The target is DUF4183 domain-containing protein, from Paenibacillaceae.

Target sequence: MALQIYQIAFPTAVIAPQRFFRQLAADLTVATGGTIALNGEDEPFSNDTGASPVTVPAVGTTGYYNFYVNGVMQEGGSFAVTPGTDDVAVITLNVNATFTADTILVLEAVMVS

Starting nanobody sequence: EVQLQASGGGLVQPGGSLRLSCAASGITFGFNPMTWYRQAPGKQREVVATILSDGSTDYQDSVEGRFTISRDMAKNTVYLQMNSLKPEDTAVYFCNAVPNGPNNLAYWGQGTQVTVSS

The two are predicted to dock like this:
């Protein structure tokens, strides 16, 4: 005998994060307005399965990007993301930044549907 | 709805000064980061100056020491003071903000033209 449960109709959302990881082999300085490539020849980012090159999805009007430097979330106005594949996918920094060797950079694209 | 309006541009001689203003509606600047961009004809839009939530500022190398970004929370306005202007500073200047919280489209609005020529 099947149990039948009344359900209140709730709006549902699907939250689908993708993450891209890079650990720096050496110090990196990015001047204001400079870019960090997602698919750079020497140090490409990897996705959650360890694969490279990556595709950075466009997140639309309902999603967002987070940028982490050694696990510290950066202000949303300090960077911008150009989605895409190959050399199109970049993070642009709106501030001058210096990252030391072994720093772990994480870009998170959060799609909400 | 967030709307950003840049103003204060004009024609000025080399070595002159201008002060640009960015007024916002639909957002209180407060702690929100703000960036001035510029775009010269035939060139890509580039970052000029940024002010972060803690009030710290950052500048493109070519303008550091000549430009100053600031904000007035009481007037909900961000400024770009431009001194020692050069012909290569000629561009349309835009302000942009991304509010904290869920991603929202930042309005670029109409920029303000800055022309530096003798």
């Amino acid at each position: 005998m099947a149990l039948q449960i009344y359900q209140i109709a709730f709006p549902t959302a699907v939250i689908a994060p993708q993450r891209f990881f890079r650990q720096l082999a050496a110090d990196l300085t990015v001047a204001t307005g400079g870019t960090i490539a997602l698919n750079g020849e020497d140090e490409p980012f990897s996705n959650d399965t360890g694969a490279s090159p990556v595709t950075v999805p466009a997140v639309g009007t309902t999603g967002y990007y987070n940028f982490y430097v050694n696990g510290v979330m950066q202000e949303g106005g300090s960077f911008a993301v150009t989605p895409g594949t190959d050399d199109v996918a970049v993070i642009t920094l709106n501030v001058n930044a210096t990252f030391t060797a072994d720093t772990i950079l994480v870009l998170e694209a959060v799609m909400v549907s | 709805e967030v709307q950003l309006q840049a103003s204060g541009g004009g024609l000025v001689q080399p070595g002159g000064s201008l002060r640009l203003s960015c007024a916002a509606s639909g957002i209180t600047f407060g702690f929100n980061p703000m960036t001035w961009y510029r775009q010269a004809p035939g060139k890509q839009r580039e970052v000029v100056a940024t002010i972060l939530s803690d009030g710290s500022t950052d500048y493109q190398d070519s303008v550091e020491g000549r430009f100053t970004i600031s904000r007035d929370m009481a007037k909900n306005t961000v400024y770009l003071q431009m001194n020692s202007l050069k012909p290569e500073d000629t561009a349309v200047y835009f302000c942009n903000a991304v509010p904290n919280g869920p991603n929202n489209l930042a309005y670029w609005g109409q920029g303000t033209q800055v022309t530096v020529s003798s």

Everything said here about structure and binding is computed by models; none of it has been measured in a laboratory.

### S53G

Problem: Residues are numbered sequentially along each chain. Ser53 sits in the binder's second CDR, and the starting nanobody is the first parent sequence. The swap S53G strips the side chain down to a hydrogen and leaves the backbone in place. How much does a side chain this small matter?

Solution: Predicted affinity is much lower, so the parent sequence stays as it is. In the parent, Ser53 reaches the target's Glu75 twice, with one hydrogen bond from its backbone and another from its side chain. Glycine has no side chain to make the second bond, which may be part of the loss. The variant gets no reliable placement on the target, so its own contacts can't be read.

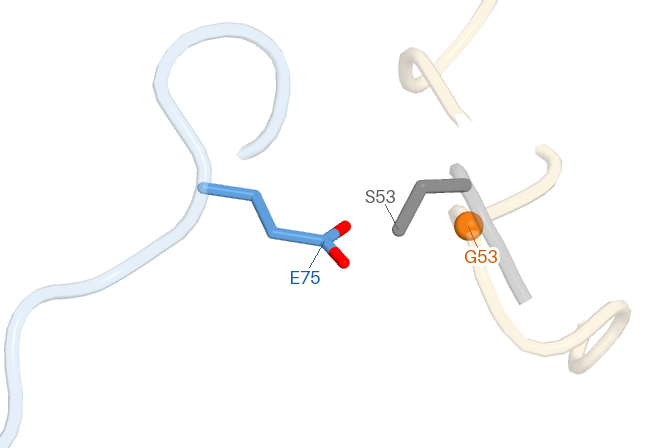
Close-up of S53G, with the old side chain in gray, the new one in orange and the target's Glu75 in blue. Throughout, dashed lines are the polar contacts of just the one model drawn; the text follows the consensus of the predictions, so the two can differ.

### Y59H

Problem: Tyr59 lies near the end of the second CDR. The swap Y59H trades a large aromatic ring for a smaller, more polar one. Does the interface notice?

Solution: Predicted affinity is about unchanged, and the swap is not carried forward. Tyr59 contributes a hydrogen bond from its backbone to the target's Thr32, and no side-chain contact is listed for it. In the variant that bond is gone, and His59 only grazes Thr32. The likely reading is that the side chain here does little work, so its identity counts for little.

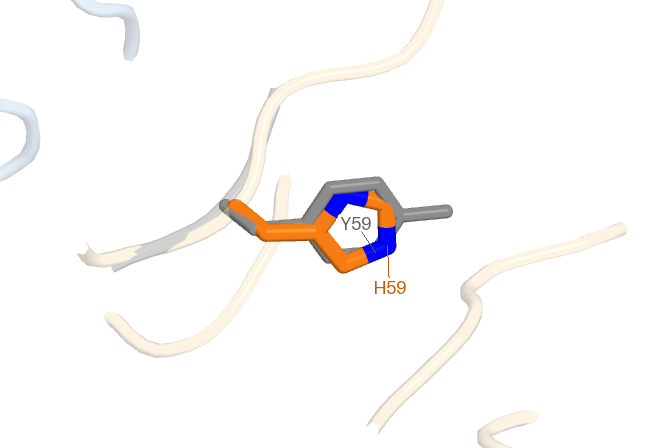
Close-up of Y59H, with no target residue close enough to be drawn.

### L52K

Problem: Leu52 is a nonpolar residue in the second CDR. The swap L52K replaces it with a long, positively charged side chain, and the target has an acidic residue, Glu75, in this area. Does the charge help or hurt?

Solution: Predicted affinity is much lower with lysine, and the parent sequence is kept. Leu52 rests against the target's Glu75, Ser78 and Val95. Lysine could in principle attract Glu75, but the model gives no dependable position for the variant, so there is no sign that it does. A plausible reason for the drop is that a charged group is a poor replacement for leucine's nonpolar contact, notably with Val95.

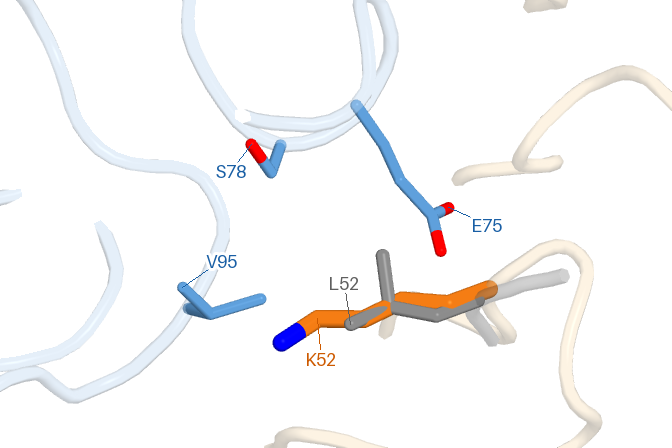
Close-up of L52K, laid onto the parent's pose, with the target's Glu75, Ser78 and Val95.

### T50I

Problem: Thr50 opens the same stretch of the second CDR. The swap T50I removes a hydroxyl group and adds nonpolar bulk. Which is worth more here, the polar group or the greasy one?

Solution: Predicted affinity is higher, and T50I joins the parent sequence. The gain has a visible price. Thr50 hydrogen-bonds through its side chain to the backbone of the target's Asn94 and also packs against that residue; Ile50 keeps only the packing. Elsewhere, the binder's Tyr37 gains a hydrogen bond to Asn94, while Val47 loses contact with the target's Gly33, Leu52 with Ser78, and Asp58 its hydrogen bond to Thr32. Isoleucine's larger nonpolar surface may compensate, though the contact list alone does not prove it.

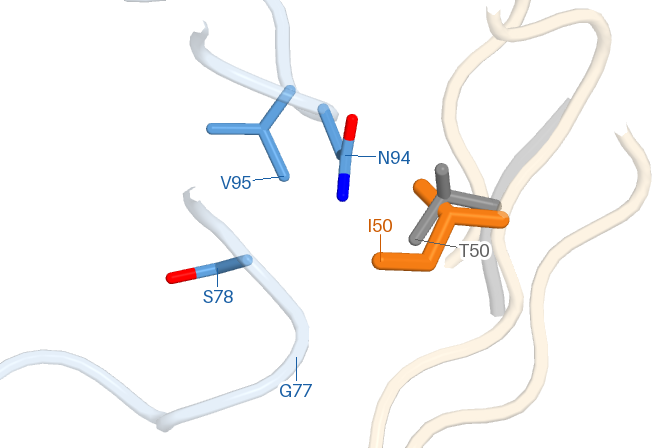
Close-up of T50I, with the target's Gly77, Ser78, Asn94 and Val95.

### P102W

Problem: Pro102 is in the third CDR, and the parent sequence now carries Ile50. The swap P102W puts the largest natural side chain where a compact ring was. Can the loop make use of the extra aromatic surface?

Solution: The variant's predicted affinity is much lower, and proline stays. Pro102 packs against the target's Tyr64. Tryptophan might be expected to enjoy an aromatic neighbor, yet the modelled complex no longer settles with any certainty. Sheer size is the simplest suspect: tryptophan may need more room than this site offers.

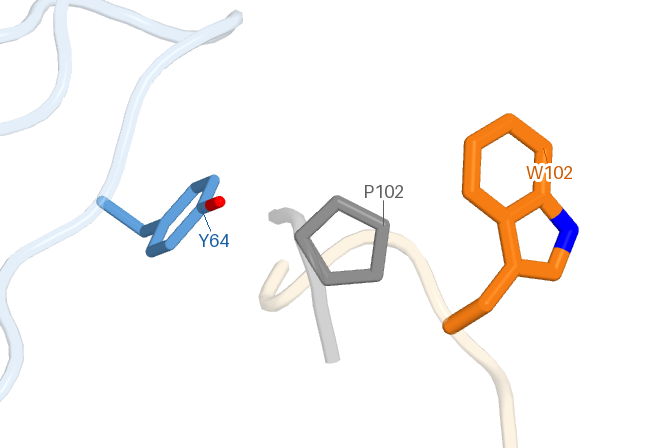
Close-up of P102W, laid onto the parent's pose, with the target's Tyr64.

### D58L

Problem: Asp58 is an acidic residue late in the second CDR. The swap D58L gives a side chain of roughly similar size with no charge and no polar group. Is it the bulk or the polarity that counts?

Solution: Predicted affinity falls to a much lower level, so Asp58 remains in the parent sequence. This residue packs against the target's Val95 and Asn96, and its side chain hydrogen-bonds to the backbone of Asn96. Leucine could offer packing but cannot form that bond, which probably contributes to the loss. No trustworthy arrangement of the variant on the target is available to show what replaces it.

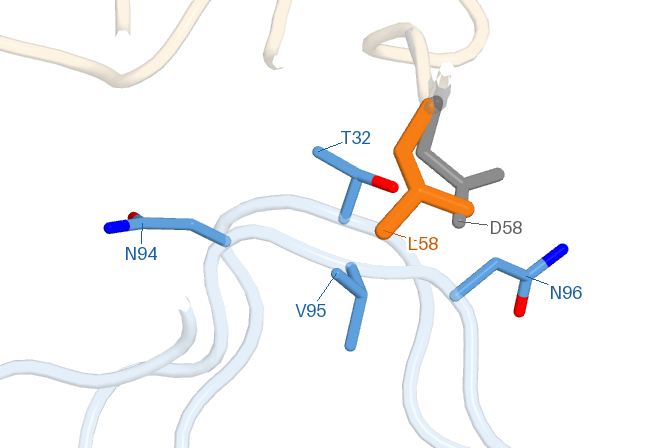
Close-up of D58L, laid onto the parent's pose, with the target's Thr32, Asn94, Val95 and Asn96.

### D58Q/N103Q

Problem: Two swaps come together. D58Q keeps a polar side chain at position 58 but makes it longer and uncharged. N103Q, in the third CDR, lengthens an amide side chain by one carbon. Is polarity without charge enough?

Solution: For the pair, predicted affinity is much lower, and neither swap is kept. Asp58 has the packing on the target's Val95 and Asn96 and the bond to the Asn96 backbone, whereas Asn103 makes only slight contact with Thr61, Gly63 and Tyr64. That makes position 58 the more likely source of trouble, since glutamine is both longer than aspartate and neutral. Still, the swaps were not separated, and the variant's pose is too uncertain to divide the blame.

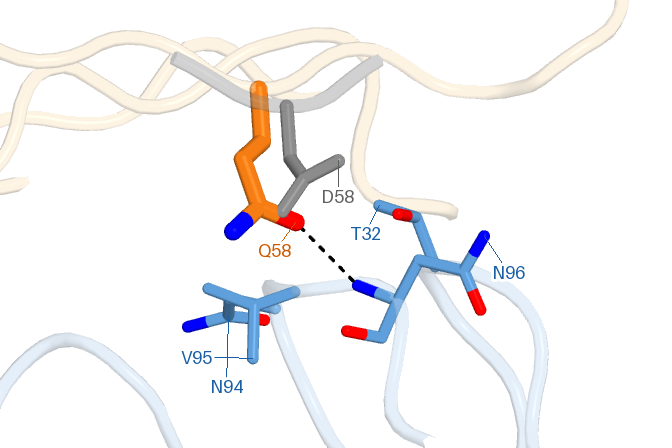
Close-up of D58Q, with the target's Thr32, Asn94, Val95 and Asn96.

### D58G

Problem: The swap D58G takes away the whole side chain at position 58. If nothing there gets in the way, can the neighboring residues hold the interface by themselves?

Solution: They apparently cannot: predicted affinity is much lower, and the parent sequence is unchanged. Glycine has no side chain to pack against the target's Val95 and Asn96 or to bond to the backbone of Asn96. The absence of those contacts is a reasonable explanation, although the model offers no firm pose of the variant in which to check it.

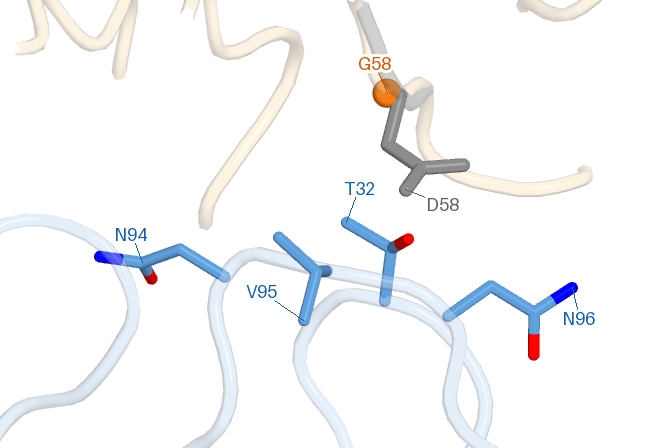
Close-up of D58G, laid onto the parent's pose, with the target's Thr32, Asn94, Val95 and Asn96.

### S53N

Problem: Back at position 53, the swap S53N keeps a polar side chain capable of hydrogen bonding but makes it larger. Is polarity all that the second CDR needs here?

Solution: Predicted affinity comes out much lower, and Ser53 stays. The parent's serine bonds to the target's Glu75 through both backbone and side chain. Asparagine can also form hydrogen bonds, so lost polarity is not the explanation. Its greater size may be, with serine being both small and polar. The variant's placement is unresolved, so whether either bond to Glu75 survives is unknown.

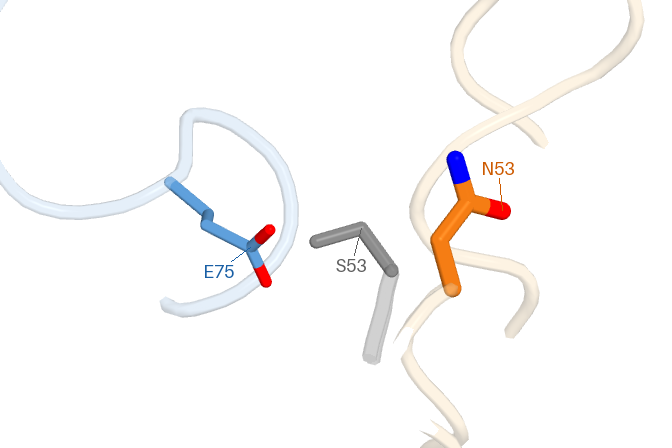
Close-up of S53N, laid onto the parent's pose, with the target's Glu75.

### L52Y

Problem: The swap L52Y gives position 52 a large aromatic side chain with a hydroxyl group at its tip. Does more surface mean more contact?

Solution: Not by this prediction, in which affinity is much lower; leucine is retained. In the current parent sequence, Leu52 packs against the target's Glu75 and Val95. Tyrosine is bulkier, and it may simply be too large for the space that leucine fills. With the complex poorly defined after the swap, that remains an inference.

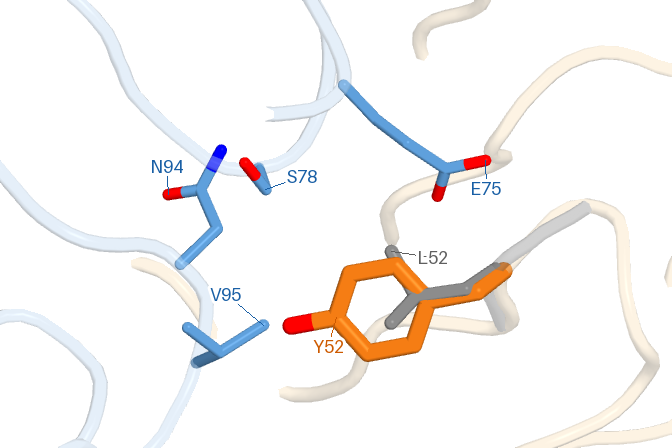
Close-up of L52Y, laid onto the parent's pose, with the target's Glu75, Ser78, Asn94 and Val95.

### P33L/N104D

Problem: This variant joins two distant swaps. P33L, in the first CDR, exchanges a compact ring for a flexible nonpolar chain. N104D, in the third CDR, exchanges a neutral amide for a negative charge of nearly the same size. How does the pair fare?

Solution: Predicted affinity is much lower for the two together, and both are dropped. Pro33 packs on the target's Glu75 and Gly77. Asn104 packs on Tyr64, and its side chain hydrogen-bonds to the backbone of Tyr65. Either site could be responsible, and the model cannot place the variant well enough to say which. The pair alone gives no verdict on either swap.

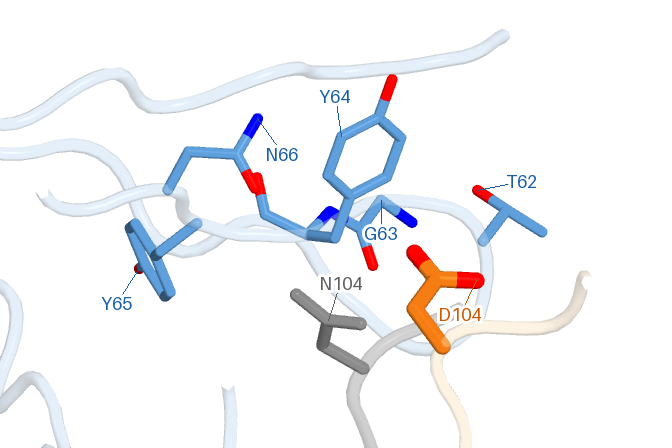
Close-up of N104D, laid onto the parent's pose, with the target's Thr62, Gly63, Tyr64, Tyr65 and Asn66.

### N100L

Problem: Asn100 sits in the third CDR. The swap N100L preserves approximate size but removes the polar amide. What does the amide contribute?

Solution: Without it, predicted affinity is much lower, and the parent sequence keeps Asn100. The asparagine side chain hydrogen-bonds to the backbone of the target's Gly76. Leucine's side chain cannot form a hydrogen bond at all, which is a likely reason for the decline. What leucine touches instead is not known, because the variant has no well-supported pose.

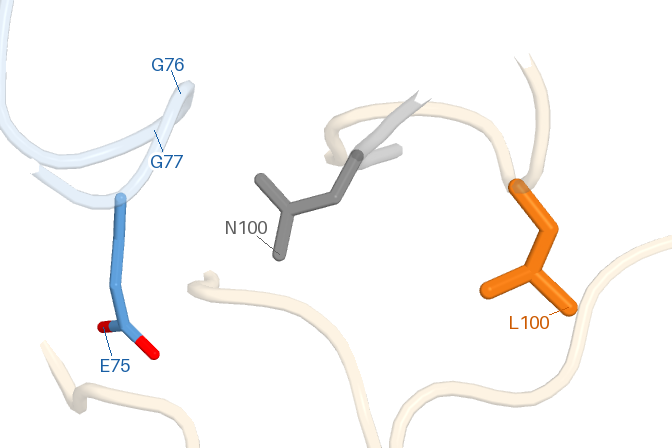
Close-up of N100L, laid onto the parent's pose, with the target's Glu75, Gly76 and Gly77.

### P33L

Problem: Here P33L is tried by itself, with Asn104 left alone. What does the swap in the first CDR do on its own?

Solution: On its own it gives a much lower predicted affinity, so Pro33 stays. This shows that P33L is enough to spoil the earlier pair, while the effect of N104D remains unknown. Proline packs against the target's Glu75 and Gly77. Leucine is nonpolar too, so polarity is not the issue; its larger, more flexible side chain may fit less well. The model's uncertainty about the variant's position leaves this open.

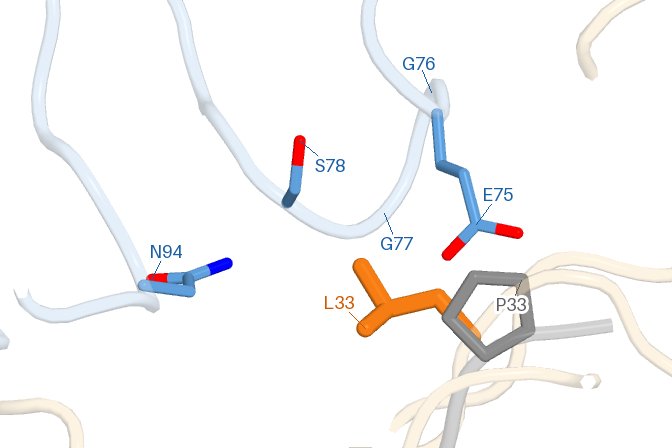
Close-up of P33L, laid onto the parent's pose, with the target's Glu75, Gly76, Gly77, Ser78 and Asn94.

### P33Y/V98N

Problem: P33Y places a big aromatic side chain in the first CDR, while V98N turns a nonpolar residue of the third CDR into a polar one. Can the two loops absorb both swaps?

Solution: Predicted affinity is much lower for this combination, and the parent sequence stands. Pro33 packs on the target's Glu75 and Gly77, and Val98 on Gly76 and Gly77, so both swaps alter the contact area around Gly77. Tyrosine is far larger than proline, which could cause a problem, but this variant does not isolate it from V98N. Its pose is not defined well enough to help.

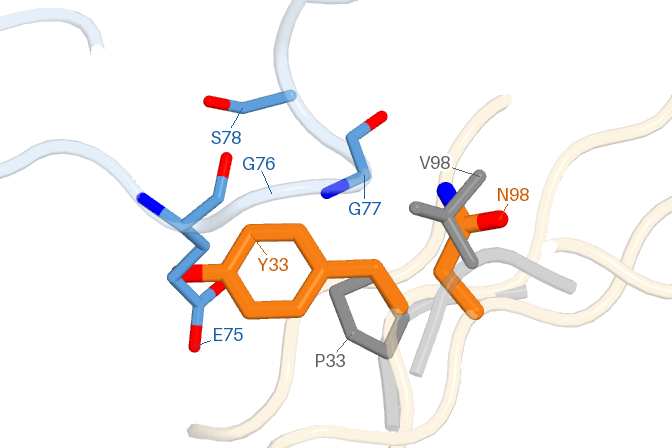
Close-up of P33Y/V98N, laid onto the parent's pose, with the target's Glu75, Gly76, Gly77 and Ser78.

### Y59R/V98N

Problem: V98N now appears with a different partner, Y59R, which sets a long, positively charged side chain at the end of the second CDR. Does this pairing behave differently?

Solution: Predicted affinity is higher, and both swaps enter the parent sequence. The direct contacts look no richer: Arg59 lacks tyrosine's backbone bond to the target's Thr32 and only skims Thr32 and Asn96, while Asn98 still packs on Gly76 but not on Gly77. The gains lie elsewhere. Ile50 now packs on Ser78, and Asn100 packs on Tyr65 and hydrogen-bonds through its side chain to the backbone of Phe79. These shifts may account for the improvement, but the credit can't be split between the swaps. The result does show that V98N is tolerable in this setting, which makes P33Y the likelier weak point of the previous variant.

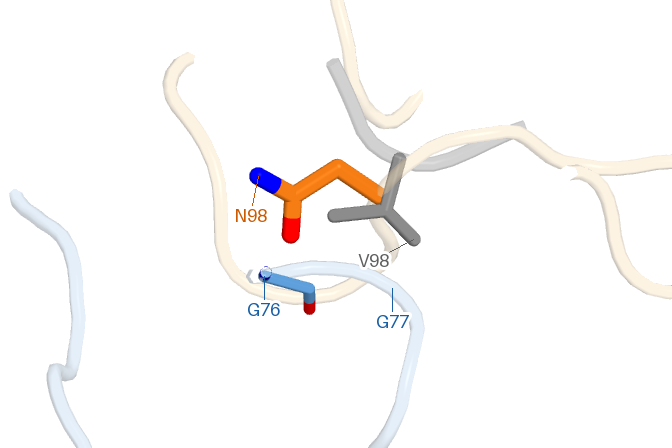
Close-up of V98N, with the target's Gly76 and Gly77.

### N100D

Problem: The parent sequence now holds Ile50, Arg59 and Asn98. The swap N100D keeps the size of the side chain in the third CDR and its ability to hydrogen-bond, but adds a negative charge. Is that an even trade?

Solution: It is better than even: predicted affinity is higher, and N100D is carried forward. Asn100 packs on the target's Tyr65, Phe79 and Ala80 and bonds to the backbones of Phe79 and Val81. Asp100 keeps Tyr65, Ala80 and the bond to Val81, and loses Phe79. Around it, the binder's Thr35 gains a hydrogen bond to Asn94, Val47 regains Gly33 and Asn98 regains Gly77, while Leu52 loses Glu75. The retained polarity fits the result, but the contacts don't explain why aspartate should surpass asparagine.

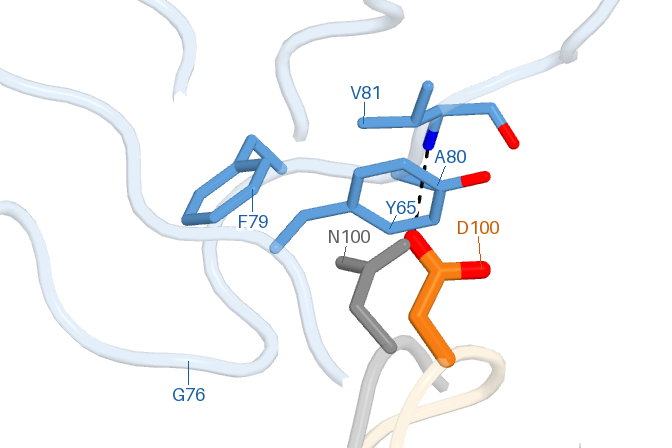
Close-up of N100D, with the target's Tyr65, Gly76, Phe79, Ala80 and Val81.

### D58E/N98G

Problem: D58E keeps the negative charge in the second CDR and extends the side chain by one carbon. N98G removes the side chain that recently arrived in the third CDR. Does the charge at position 58 suffice?

Solution: Predicted affinity is much lower for the pair, and neither swap is adopted. Asp58 now packs on the target's Val95 and Asn96 and bonds to both the backbone and the side chain of Asn96; Asn98 packs on Gly76 and Gly77. Glutamate's extra length may disturb the first set, and glycine has no side chain to supply the second. Which matters more is unresolved, as is the variant's pose.

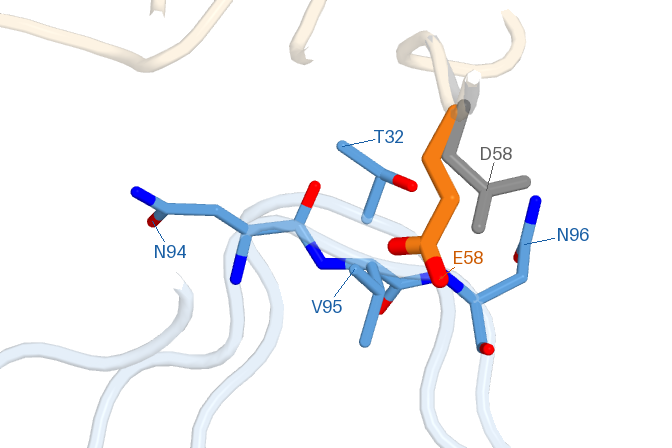
Close-up of D58E, laid onto the parent's pose, with the target's Thr32, Asn94, Val95 and Asn96.

### I50V/D58A

Problem: Both swaps trim the second CDR. I50V removes one carbon from a nonpolar side chain, and D58A cuts an acidic one down to a methyl group. Can the interface spare this much?

Solution: Predicted affinity is much lower, and the parent sequence keeps both residues. Ile50 packs on the target's Ser78 and Asn94, while Asp58 has its packing on Val95 and Asn96 and its two bonds to Asn96. Alanine cannot make those side-chain bonds, so D58A is a sufficient suspect. The effect of I50V is hidden behind it, with no secure pose to separate them.

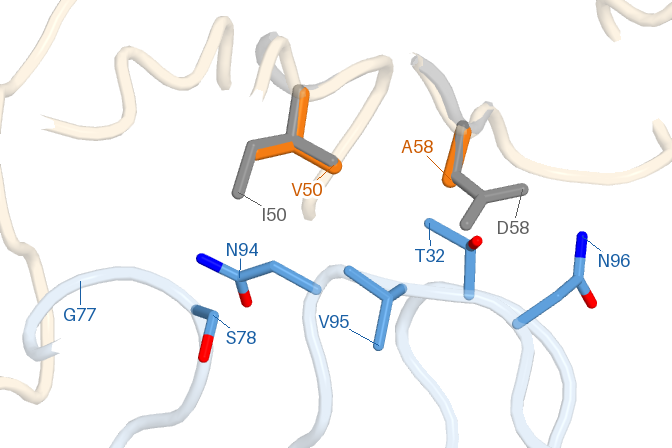
Close-up of I50V/D58A, laid onto the parent's pose, with the target's Thr32, Gly77, Ser78, Asn94, Val95 and Asn96.

### What this target wants from a binder

The last parent sequence is the best design overall. It carries T50I, Y59R, V98N and N100D, and its predicted affinity is much higher than the starting nanobody's, though the modelled interface earns only moderate confidence.

Final nanobody sequence: EVQLQASGGGLVQPGGSLRLSCAASGITFGFNPMTWYRQAPGKQREVVAIILSDGSTDRQDSVEGRFTISRDMAKNTVYLQMNSLKPEDTAVYFCNANPDGPNNLAYWGQGTQVTVSS

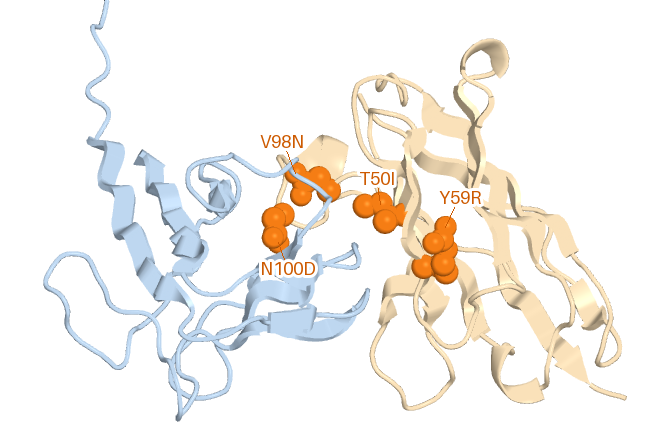
The whole final complex, with the target in pale blue, the binder in pale orange and the side chains that differ from the start as orange spheres.

The predictions favor a second CDR that does several jobs at once. Position 58 wants aspartate, beside the target's Val95 and Asn96: leucine and glycine fail alone, and glutamine, glutamate and alanine fail in company. Position 53 wants something small and polar facing Glu75, because glycine and asparagine both fail. Position 52 favors leucine against Val95 over lysine or tyrosine. At position 50, isoleucine beats threonine beside Ser78 and Asn94, while valine is untested alone.

In the first CDR, compact Pro33 suits Glu75 and Gly77. Leucine fails there by itself, and tyrosine fails alongside V98N. In the third CDR, position 100 needs a side chain that can hydrogen-bond to the target's backbone, with aspartate ahead of asparagine and leucine far behind. Pro102 is best not replaced with tryptophan. Asn98 is acceptable in the final setting, but its own contribution is unknown.

Position 59 looks more forgiving: histidine changes little, and arginine is accepted together with V98N. The predictions therefore favor exploring such lightly engaged positions, and advise against enlarging, trimming or neutralizing the side chains that meet Glu75, Val95 and Asn96 without testing each swap alone.